A phenylalanine sits in a loop near the C-terminus of the enamine deaminase RidA from Nocardiaceae, just ahead of a tail rich in charged side chains. Together with an alanine-rich helix and an acidic loop, it forms part of the site addressed by the antibody Fv examined here. All structures and effects described below are model predictions, and none has been checked by experiment.

Target: MSITAANVNGIADAQSPYPAYVQDQQNIYVSGQVAFDDDGNIVGEGDPAKQTEVAIDRLARVLAAAGSDLDHVVSTTVYLTSADFGSEMNRVWRKKFGQHRPARATVIAGLLDDRLMVEITAIAVAFTKDSE

Starting design: VH: EVQLVQSGAEVKKPGSSVKVSCKASGGNFGIYAFSWVRQAPGQGLEWMGGILPASGNTNYAQKFQGRVTITADESTSTAYMELSSLRSEDTAVYYCARMALGVSSSSDSSISWGQGTLVTVSS VL: NFMLTQPHSVSESPGKTVTISCTRSSGSISRRYIYWYQQRPGSAPTTVIYRNSNRPSGVPDRFSGSIDSSSNSASLTISGLKTEDEADYYCQSINRRSIISVFGGGTKLTVL

Co-folded model of the target and the binder:
Amino acid sequence: MSITAANVNGIADAQSPYPAYVQDQQNIYVSGQVAFDDDGNIVGEGDPAKQTEVAIDRLARVLAAAGSDLDHVVSTTVYLTSADFGSEMNRVWRKKFGQHRPARATVIAGLLDDRLMVEITAIAVAFTKDSE
Amino acid sequence: EVQLVQSGAEVKKPGSSVKVSCKASGGNFGIYAFSWVRQAPGQGLEWMGGILPASGNTNYAQKFQGRVTITADESTSTAYMELSSLRSEDTAVYYCARMALGVSSSSDSSISWGQGTLVTVSS
Amino acid sequence: NFMLTQPHSVSESPGKTVTISCTRSSGSISRRYIYWYQQRPGSAPTTVIYRNSNRPSGVPDRFSGSIDSSSNSASLTISGLKTEDEADYYCQSINRRSIISVFGGGTKLTVL
């Protein structure tokens, strides 16, 4: 049994203090995603819908690299910097996850840069290895 | 909506190589996988190989292993397929195709196709 | 290694329903997603079904896809046939992790 840590282009590299995800067997633990572009610049400043969109797209990017997708997300935690962002976050969430409804905790918390409004962590399961 | 624009038609001699490009419009290049598919005159679709840019992983059909190289350049949003040691039976239309990975199955994540690139191999 | 087998051709009258099969030779059809493509002469393929049963935006709801585990096959069903549906149709099985894939041999649909 081995635990694998992995980088993902545009998300994390060898210089990052944490990987894009860690995998233990079928379970994928995705590091928190925020609204960065590929250069590490914050996007969607003042726009919780845009920041949610970018964070979920980055989550999807990590899941693709890990051999998973949003339909295989089991558990999530959403950090918002204000309760006022909840309805716009939920609107984008429904659009991105479609009919799939992962378990979710939504909490109010400070984030490491005061321009960040949304952060999302996730646990997913990988596609089965025997699908090869 | 995403568009895939491929490089133009080429005429090649046997034994040479061809490199076909496929430029994708739109953002978030890393959620996509790119496949190369060819179609010889009057024949069906044949998968050649593909690349997952987020991990850098490639896979090739056994038939083309050793002759095909597929790469991606994230900075230009372009995928490439190079086929070496060309023969007359490599005459075909070469398509790139792109699929979103990681997204929900209920989102509109269908495969997009490039317009095709005719490669003619003749002496 | 497996093959996807499609009928070489099918034909049906306008307004009727046709089903095109795509049978996997070994291993379960359910292990991978199935995609369906329409290709008219001289044109690139276009996707009509993705991930077994989903329709891309702009594809009419008379196109549907299904999986039958008991016959180890996928099916494309086109109801209310129109003359513009006359084309070649291909199924494809795609491994979501490795992107390794297999195409069916294609089916020529004639609408008479």
């Amino acid at each position: 049994m081995s635990i694998t840590a992995a980088n993902v282009n545009g998300i994390a590299d060898a210089q990052s203090p944490y990987p894009a995800y860690v995998q233990d067997q079928q379970n994928i633990y995705v590091s928190g995603q925020v609204a960065f572009d590929d250069d590490g610049n914050i996007v969607g400043e003042g726009d919780p819908a845009k920041q949610t969109e970018v964070a979920i797209d980055r989550l999807a990017r990590v899941l693709a690299a890990a051999g998973s997708d949003l339909d295989h997300v089991v558990s999530t935690t959403v950090y918002l910097t204000s309760a006022d962002f909840g309805s716009e976050m939920n609107r984008v969430w429904r659009k991105k996850f479609g009919q799939h409804r992962p378990a979710r905790a939504t909490v109010i918390a400070g984030l490491l840069d005061d321009r960040l409004m949304v952060e999302i962590t996730a646990i997913a399961v990988a596609f089965t290895k025997d699908s090869e | 909506e995403v568009q895939l624009v491929q490089s133009g038609a080429e005429v090649k001699k046997p034994g040479s190589s061809v490199k076909v490009s496929c430029k994708a419009s739109g953002g978030n290049f890393g959620i996509y996988a790119f496949s190369w598919v060819r179609q010889a005159p009057g024949q069906g679709l044949e998968w050649m190989g593909g690349i997952l840019p987020a991990s850098g992983n490639t896979n090739y059909a056994q038939k083309f292993q050793g002759r095909v190289t597929i790469t991606a350049d994230e900075s230009t949003s372009t995928a490439y397929m190079e086929l070496s040691s060309l023969r007359s039976e490599d005459t075909a239309v070469y398509y790139c195709a792109r699929m979103a990975l990681g997204v929900s199955s209920s989102s509109d994540s269908s495969i997009s196709w490039g317009q095709g690139t005719l490669v003619t191999v003749s002496s | 290694n497996f093959m996807l087998t499609q009928p070489h051709s099918v034909s049906e009258s306008p307004g009727k329903t046709v089903t095109i099969s795509c049978t996997r030779s070994s291993g379960s059809i359910s292990r991978r997603y199935i995609y369906w493509y329409q290709q008219r002469p001289g044109s690139a393929p276009t996707t009509v079904i993705y991930r077994n049963s989903n329709r891309p935006s702009g594809v009419p709801d008379r196109f549907s896809g299904s999986i039958d585990s008991s016959s180890n096959s996928a099916s494309l069903t086109i109801s209310g046939l129109k003359t513009e549906d006359e084309a070649d149709y291909y199924c494809q099985s795609i491994n979501r992790r490795s992107i390794i894939s297999v195409f069916g041999g294609g089916t020529k649909l004639t609408v008479l």

Residues are numbered sequentially along each chain, not by an antibody scheme. Binder residues are labelled VH or VL.

## Step 1: VL 98

Changing VL serine 98 to aspartate leaves predicted affinity essentially unchanged. Neither residue at this CDR-L3 position holds a steady contact with the target. Nearby, VL Arg96 gains a salt bridge to target Asp69 while VL Arg97 leaves target Gly67, with no net benefit. The starting design remains the running best.

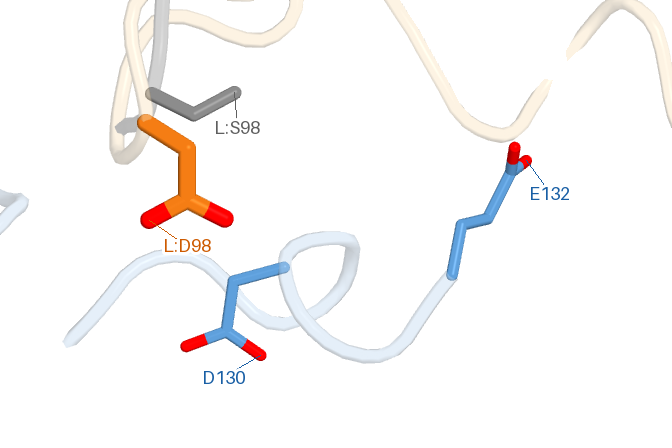
VL serine 98 to aspartate, with the old side chain gray, the new one orange, and target Asp130 and Glu132 blue. These views use one predicted model apiece and draw its polar contacts as dashes; some don't hold up in repeat predictions, and the text doesn't count them.

## Step 2: VH 103 and 104

With VH valine 103 to glutamine and VH serine 104 to leucine, predicted affinity decreases sharply. In the running best, these CDR-H3 residues lie along the acidic loop. VH Val103 grazes target Ala60, Asp69 and Leu70, while VH Ser104 hydrogen-bonds to target Asp71 and the backbone of target Phe97. The variant cannot be placed reliably on the target. Leucine lacks the hydroxyl for those bonds, but either substitution could be responsible, and both are dropped.

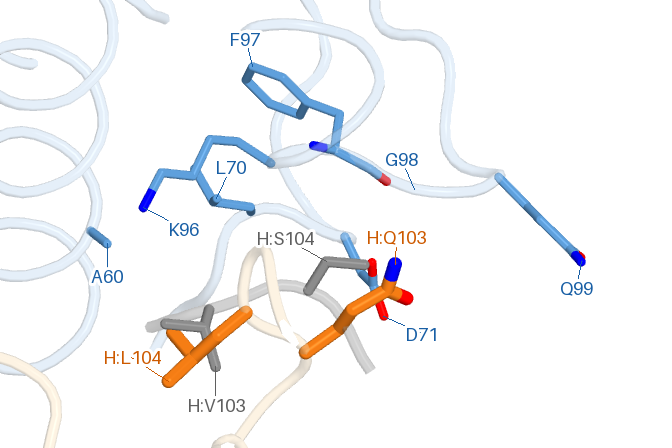
VH valine 103 to glutamine and serine 104 to leucine, overlaid on the earlier pose near target Ala60, Leu70, Asp71 and Phe97.

## Step 3: VL 96

The variant with VL arginine 96 to tryptophan underperforms in silico. The CDR-L3 arginine rests against target Phe127, whereas the tryptophan variant has no dependable binding geometry. An aromatic ring might seem a natural partner for phenylalanine, but target Asp69 is also close, so a flexible, positive side chain may suit this spot better. Arginine stays.

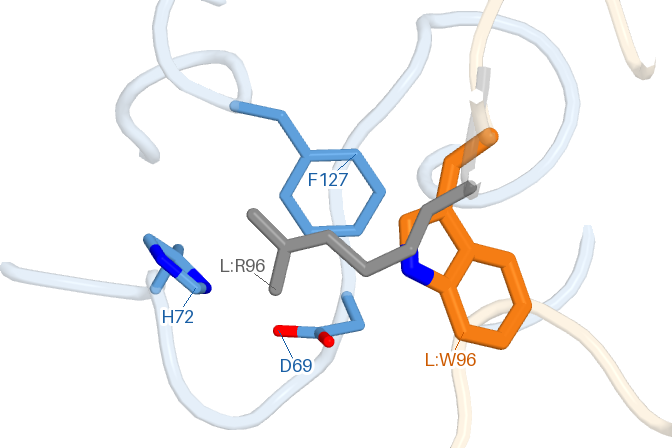
VL arginine 96 to tryptophan, with target Asp69, His72 and Phe127.

## Step 4: VH 30

Substituting VH glycine 30 to glutamate is expected to give a weaker binder. The CDR-H1 glycine only brushes target Arg61. Glutamate could in principle pair with that arginine, but the modelled complex is too uncertain to support such a bridge. The loop may depend on glycine's flexibility, and the substitution is set aside.

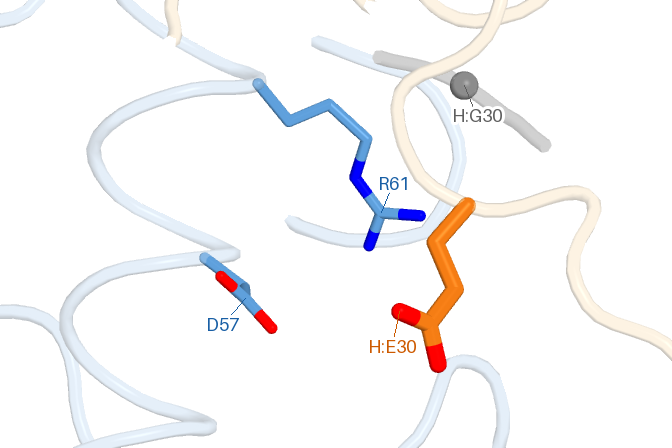
VH glycine 30 to glutamate, beside target Asp57 and Arg61.

## Step 5: VH 103

VH valine 103 to asparagine underperforms by a wide margin in silico. Valine's light contacts with target Ala60, Asp69 and Leu70 give way to a poorly defined complex, and they seem too slight to explain the loss. Like glutamine in step 2, asparagine puts a polar amide in place of a branched hydrocarbon that may help shape CDR-H3. Valine is retained.

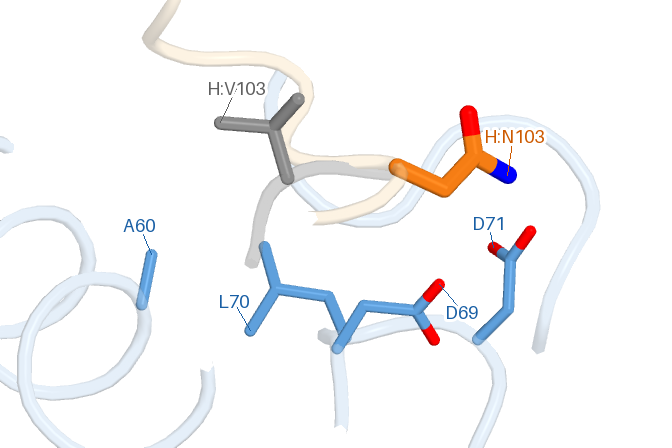
VH valine 103 to asparagine, overlaid on the earlier pose with target Ala60, Asp69, Leu70 and Asp71.

## Step 6: VH 55

With VH serine 55 to asparagine, predicted affinity increases. The CDR-H2 serine has no lasting target contact, while asparagine lies against target Ala65 and hydrogen-bonds to its backbone. The longer side chain probably spans a gap to the helix that serine cannot. Elsewhere, salt bridges appear from VL Arg24 to target Glu132 and from VL Arg96 to target Asp69. This variant becomes the running best.

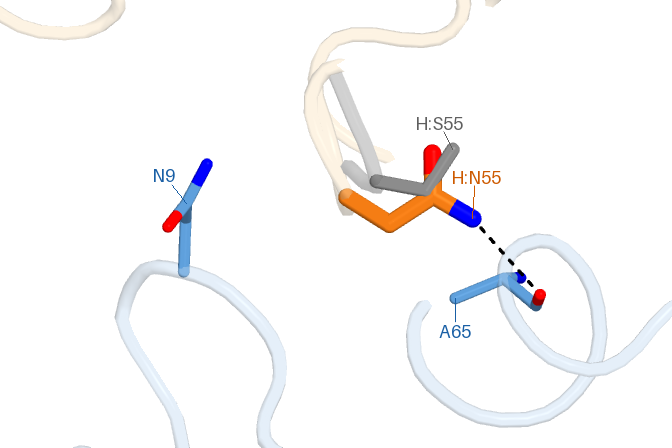
VH serine 55 to asparagine, with target Asn9 and Ala65.

## Step 7: VH 102 and VL 32

Combining VH glycine 102 to alanine with VL arginine 32 to histidine gives a much weaker predicted binder. The CDR-H3 alanine keeps glycine's backbone hydrogen bond to target Leu70 and adds contact with target Ala60, Ala64 and Asp69. In CDR-L1, arginine's salt bridges to target Asp130 and Glu132 are replaced by a histidine hydrogen bond to the Glu132 backbone. VH Ala54 also loses its backbone bond to target Asn9. The added methyl may crowd a close fit, though this step cannot separate the two substitutions. The pair is not carried forward.

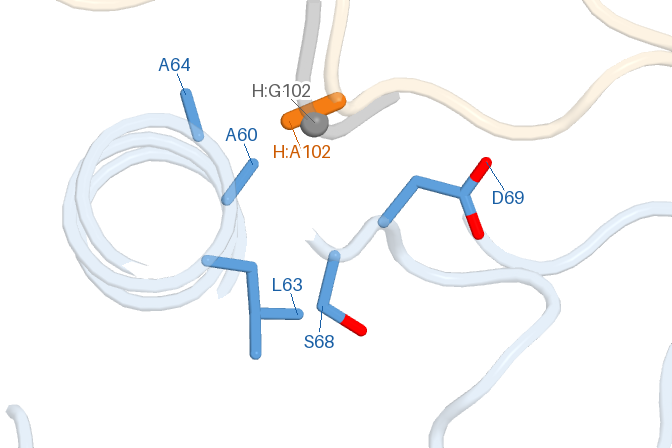
VH glycine 102 to alanine, among target Ala60, Leu63, Ala64 and Asp69.

## Step 8: VH 104 and VL 96

VH serine 104 to tyrosine, together with VL arginine 96 to valine, greatly decreases predicted affinity. In the running best, the serine bonds to target Asp71 and Phe97, and the arginine pairs with target Asp69 while leaning on target Phe127. No trustworthy arrangement emerges for the variant. Added bulk at one position and lost charge at the other are both plausible causes, and neither substitution is kept.

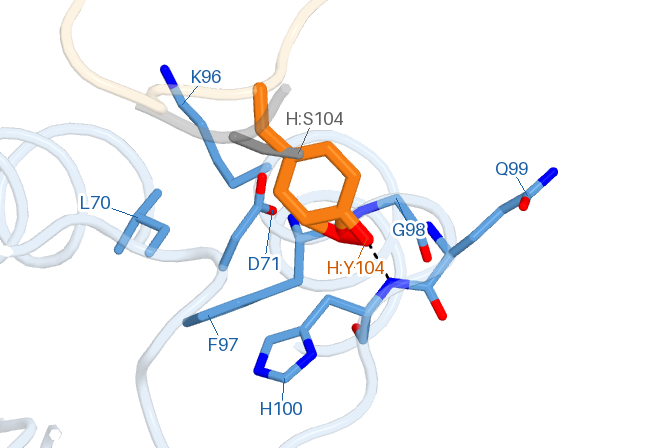
VH serine 104 to tyrosine, with target Asp71, Lys96, Phe97 and Gln99.

## Step 9: VH 104

On its own, VH serine 104 to tyrosine underperforms heavily in silico. The model again fails to settle on a complex, so this substitution suffices for a large loss without any change in VL. Tyrosine has a hydroxyl too, but carries it on a ring that probably cannot fit where serine reaches target Asp71 and Phe97. Serine stays.

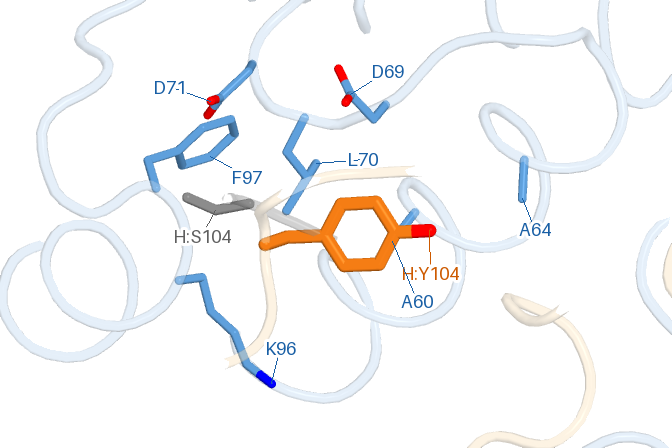
VH serine 104 to tyrosine, near target Asp69, Leu70, Asp71 and Phe97.

## Step 10: VH 101

The design carrying VH leucine 101 to tryptophan is expected to be a weaker binder. Both CDR-H3 side chains sit against target Ala64, so the larger ring finds no new partner. VL Tyr33 and Arg97 gain contacts, but the bond from VH Ala54 to target Asn9 and the bridge from VL Arg96 to target Asp69 disappear. The extra bulk may shift how the Fv sits. Leucine is retained.

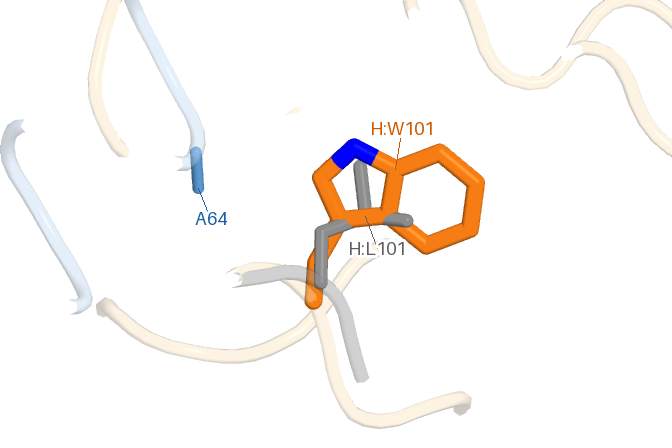
VH leucine 101 to tryptophan, with target Ala64.

## Step 11: VH 103 and VL 32

For VH valine 103 to alanine plus VL arginine 32 to serine, predicted affinity falls steeply. Before the change, valine skims target Ala60, Asp69 and Leu70, and arginine bridges to target Asp130 and Glu132. Afterwards, the placement is too doubtful to interpret. The loss fits a need for valine's shape, though the VL substitution may contribute. Both are discarded.

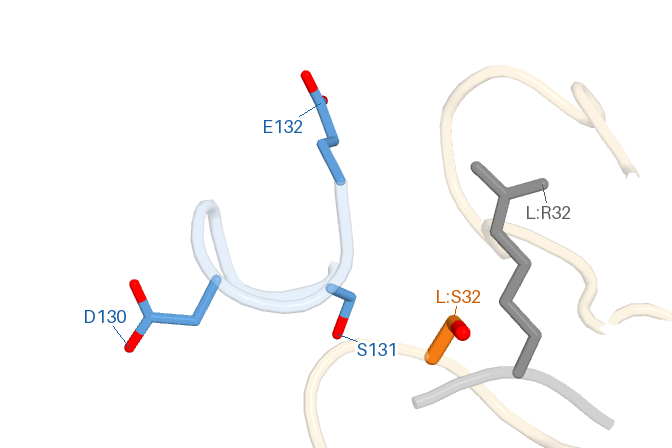
VL arginine 32 to serine, beside target Asp130, Ser131 and Glu132.

## Step 12: VH 57 and VL 32

VH asparagine 57 to lysine with VL arginine 32 to histidine outperforms the running best in silico. Neither residue at VH 57, in CDR-H2, contacts the target steadily. Histidine gives up arginine's salt bridges and only grazes target Glu132, while VL Arg31 settles against target Asp130. These contacts do not explain the gain, although lysine's charge may complement the acidic tail at a distance. Since histidine is tolerated here, VH Ala102 is the likelier cause of the loss in step 7. Both new substitutions join the running best.

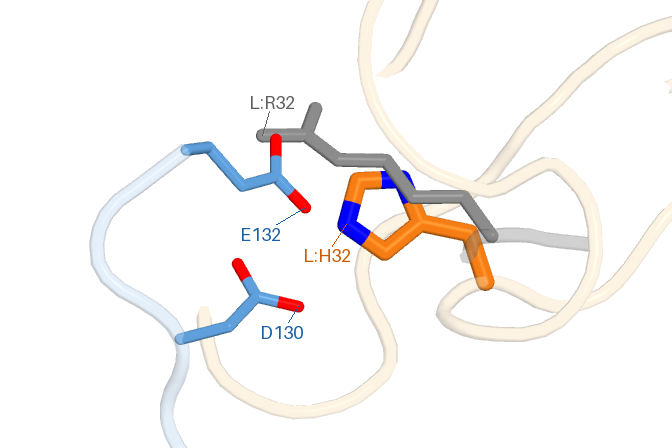
VL arginine 32 to histidine, with target Asp130 and Glu132.

## Step 13: VH 102

Changing VH glycine 102 to valine is expected to produce a far weaker binder. Glycine bonds backbone to backbone with target Leu70, whereas the valine variant has no reliable docked position. Read alongside step 7, this suggests that CDR-H3 approaches the target too closely here to leave room for a side chain. Glycine stays.

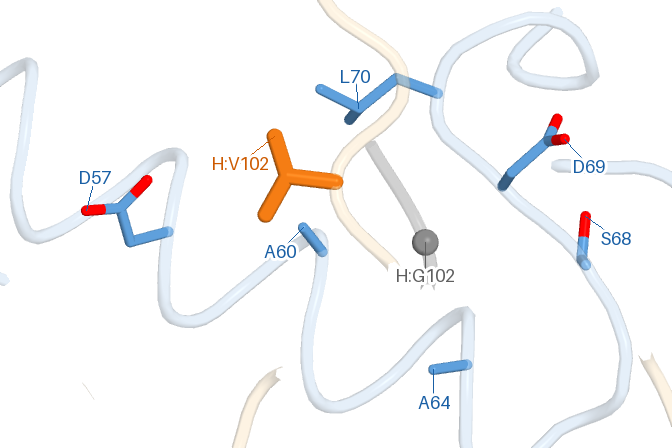
VH glycine 102 to valine, overlaid on the earlier pose with target Ala60, Ala64, Asp69 and Leu70.

## Step 14: VL 31 and 52

VL arginine 31 to aspartate and VL asparagine 52 to aspartate together increase predicted affinity. In CDR-L1, arginine's salt bridge to target Asp130 gives way to a hydrogen bond between the two backbones. The CDR-L2 aspartate just reaches target Lys129, where asparagine has no steady contact. VL Ser30 also gains a backbone bond to that lysine, and VH Lys57 pairs with target Glu132. The tail appears to seat more favorably, though neither substitution can be credited alone. Both are carried forward.

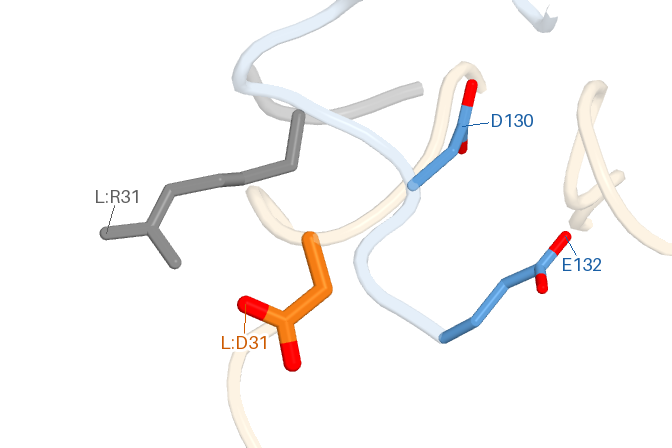
VL arginine 31 to aspartate, near target Asp130 and Glu132.

## Step 15: VL 96 and 97

The variant with VL arginine 96 to tyrosine and VL arginine 97 to isoleucine underperforms severely in silico. In the running best, VL Arg96 forms salt bridges with target Asp69 and Asp130, and VL Arg97 hydrogen-bonds to the backbone of target Phe127 and Asp130. Tyrosine preserves only the packing against target Phe127, and isoleucine scarcely meets target Gly67 and Phe127. New salt bridges from CDR-L2 do not make up the difference. As in step 3, hydrophobic contact seems a poor replacement for charge and hydrogen-bond donors here. Both arginines stay.

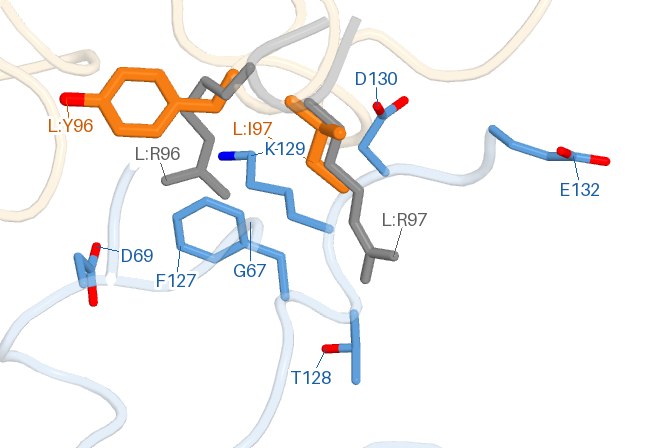
VL arginine 96 to tyrosine and arginine 97 to isoleucine, with target Gly67, Asp69, Phe127 and Asp130.

## Step 16: VH 53

With VH proline 53 to isoleucine, the design is expected to be a stronger binder. The CDR-H2 proline has a backbone hydrogen bond to target Asn9, while isoleucine only brushes target Asn9 and Arg61. Neighboring VH Ala54 gains packing against target Ala65, and VH Lys57 loses its bridge to target Glu132. The direct contacts do not account for the gain, but removing proline's rigid ring may let the loop settle onto the helix. The substitution is kept.

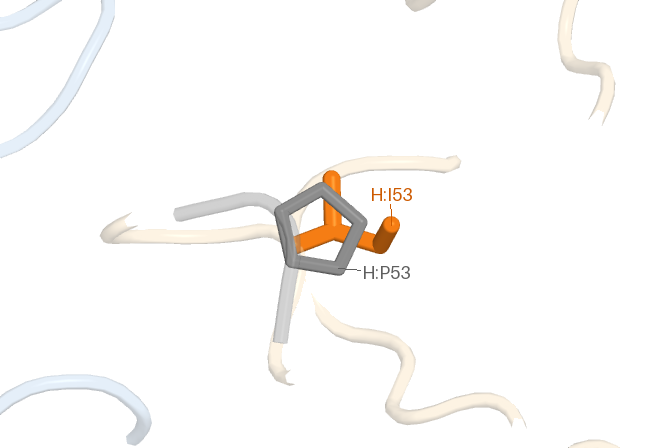
VH proline 53 to isoleucine, with no target residue near enough to appear.

## The overall best

The step 16 design is the overall best, with predicted affinity far above that of the start and a confidently modelled interface. It carries VH Ile53, Asn55 and Lys57, and VL Asp31, His32 and Asp52.

Final design: VH: EVQLVQSGAEVKKPGSSVKVSCKASGGNFGIYAFSWVRQAPGQGLEWMGGILIANGKTNYAQKFQGRVTITADESTSTAYMELSSLRSEDTAVYYCARMALGVSSSSDSSISWGQGTLVTVSS VL: NFMLTQPHSVSESPGKTVTISCTRSSGSISDHYIYWYQQRPGSAPTTVIYRDSNRPSGVPDRFSGSIDSSSNSASLTISGLKTEDEADYYCQSINRRSIISVFGGGTKLTVL

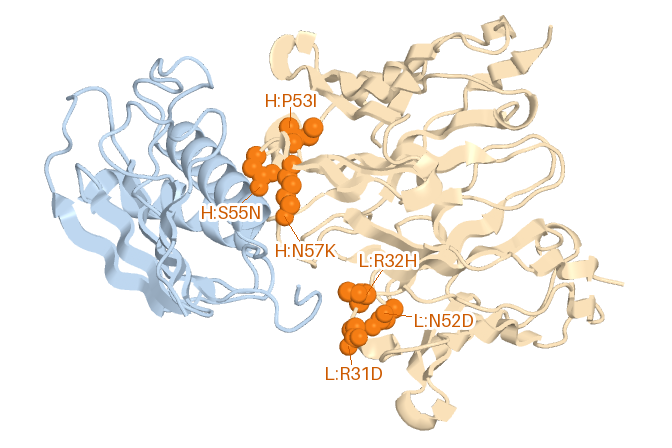
The final complex, with the target pale blue, the binder pale orange, and side chains that differ from the start as orange spheres.

## What this target wants

The predictions favor a compact CDR-H3 that fits closely against the helix and acidic loop. That means VH Leu101 on target Ala64, VH Gly102 bonded to the backbone of target Leu70, and small hydroxyl side chains at VH 104 and 105 for target Asp71. Valine is preferred at VH 103 despite its sparse contacts.

Along the helix, the models favor asparagine at VH 55 against target Ala65, and isoleucine over proline at VH 53. VH Ala54 bonds to the backbone of target Asn9, while VH Ile31 and Glu74 meet target Arg61. At the tail, arginines are favored at VL 96 and 97 around target Phe127 and Asp130, supported by hydrogen bonds from CDR-L1.

The predictions argue against extra bulk at VH 101, 102 or 104, glutamate at VH 30, and hydrophobic replacements for the CDR-L3 arginines. The arginines at VL 31 and 32 appear replaceable in the favorable combinations above, which suggests that loop fit matters more there than keeping every salt bridge.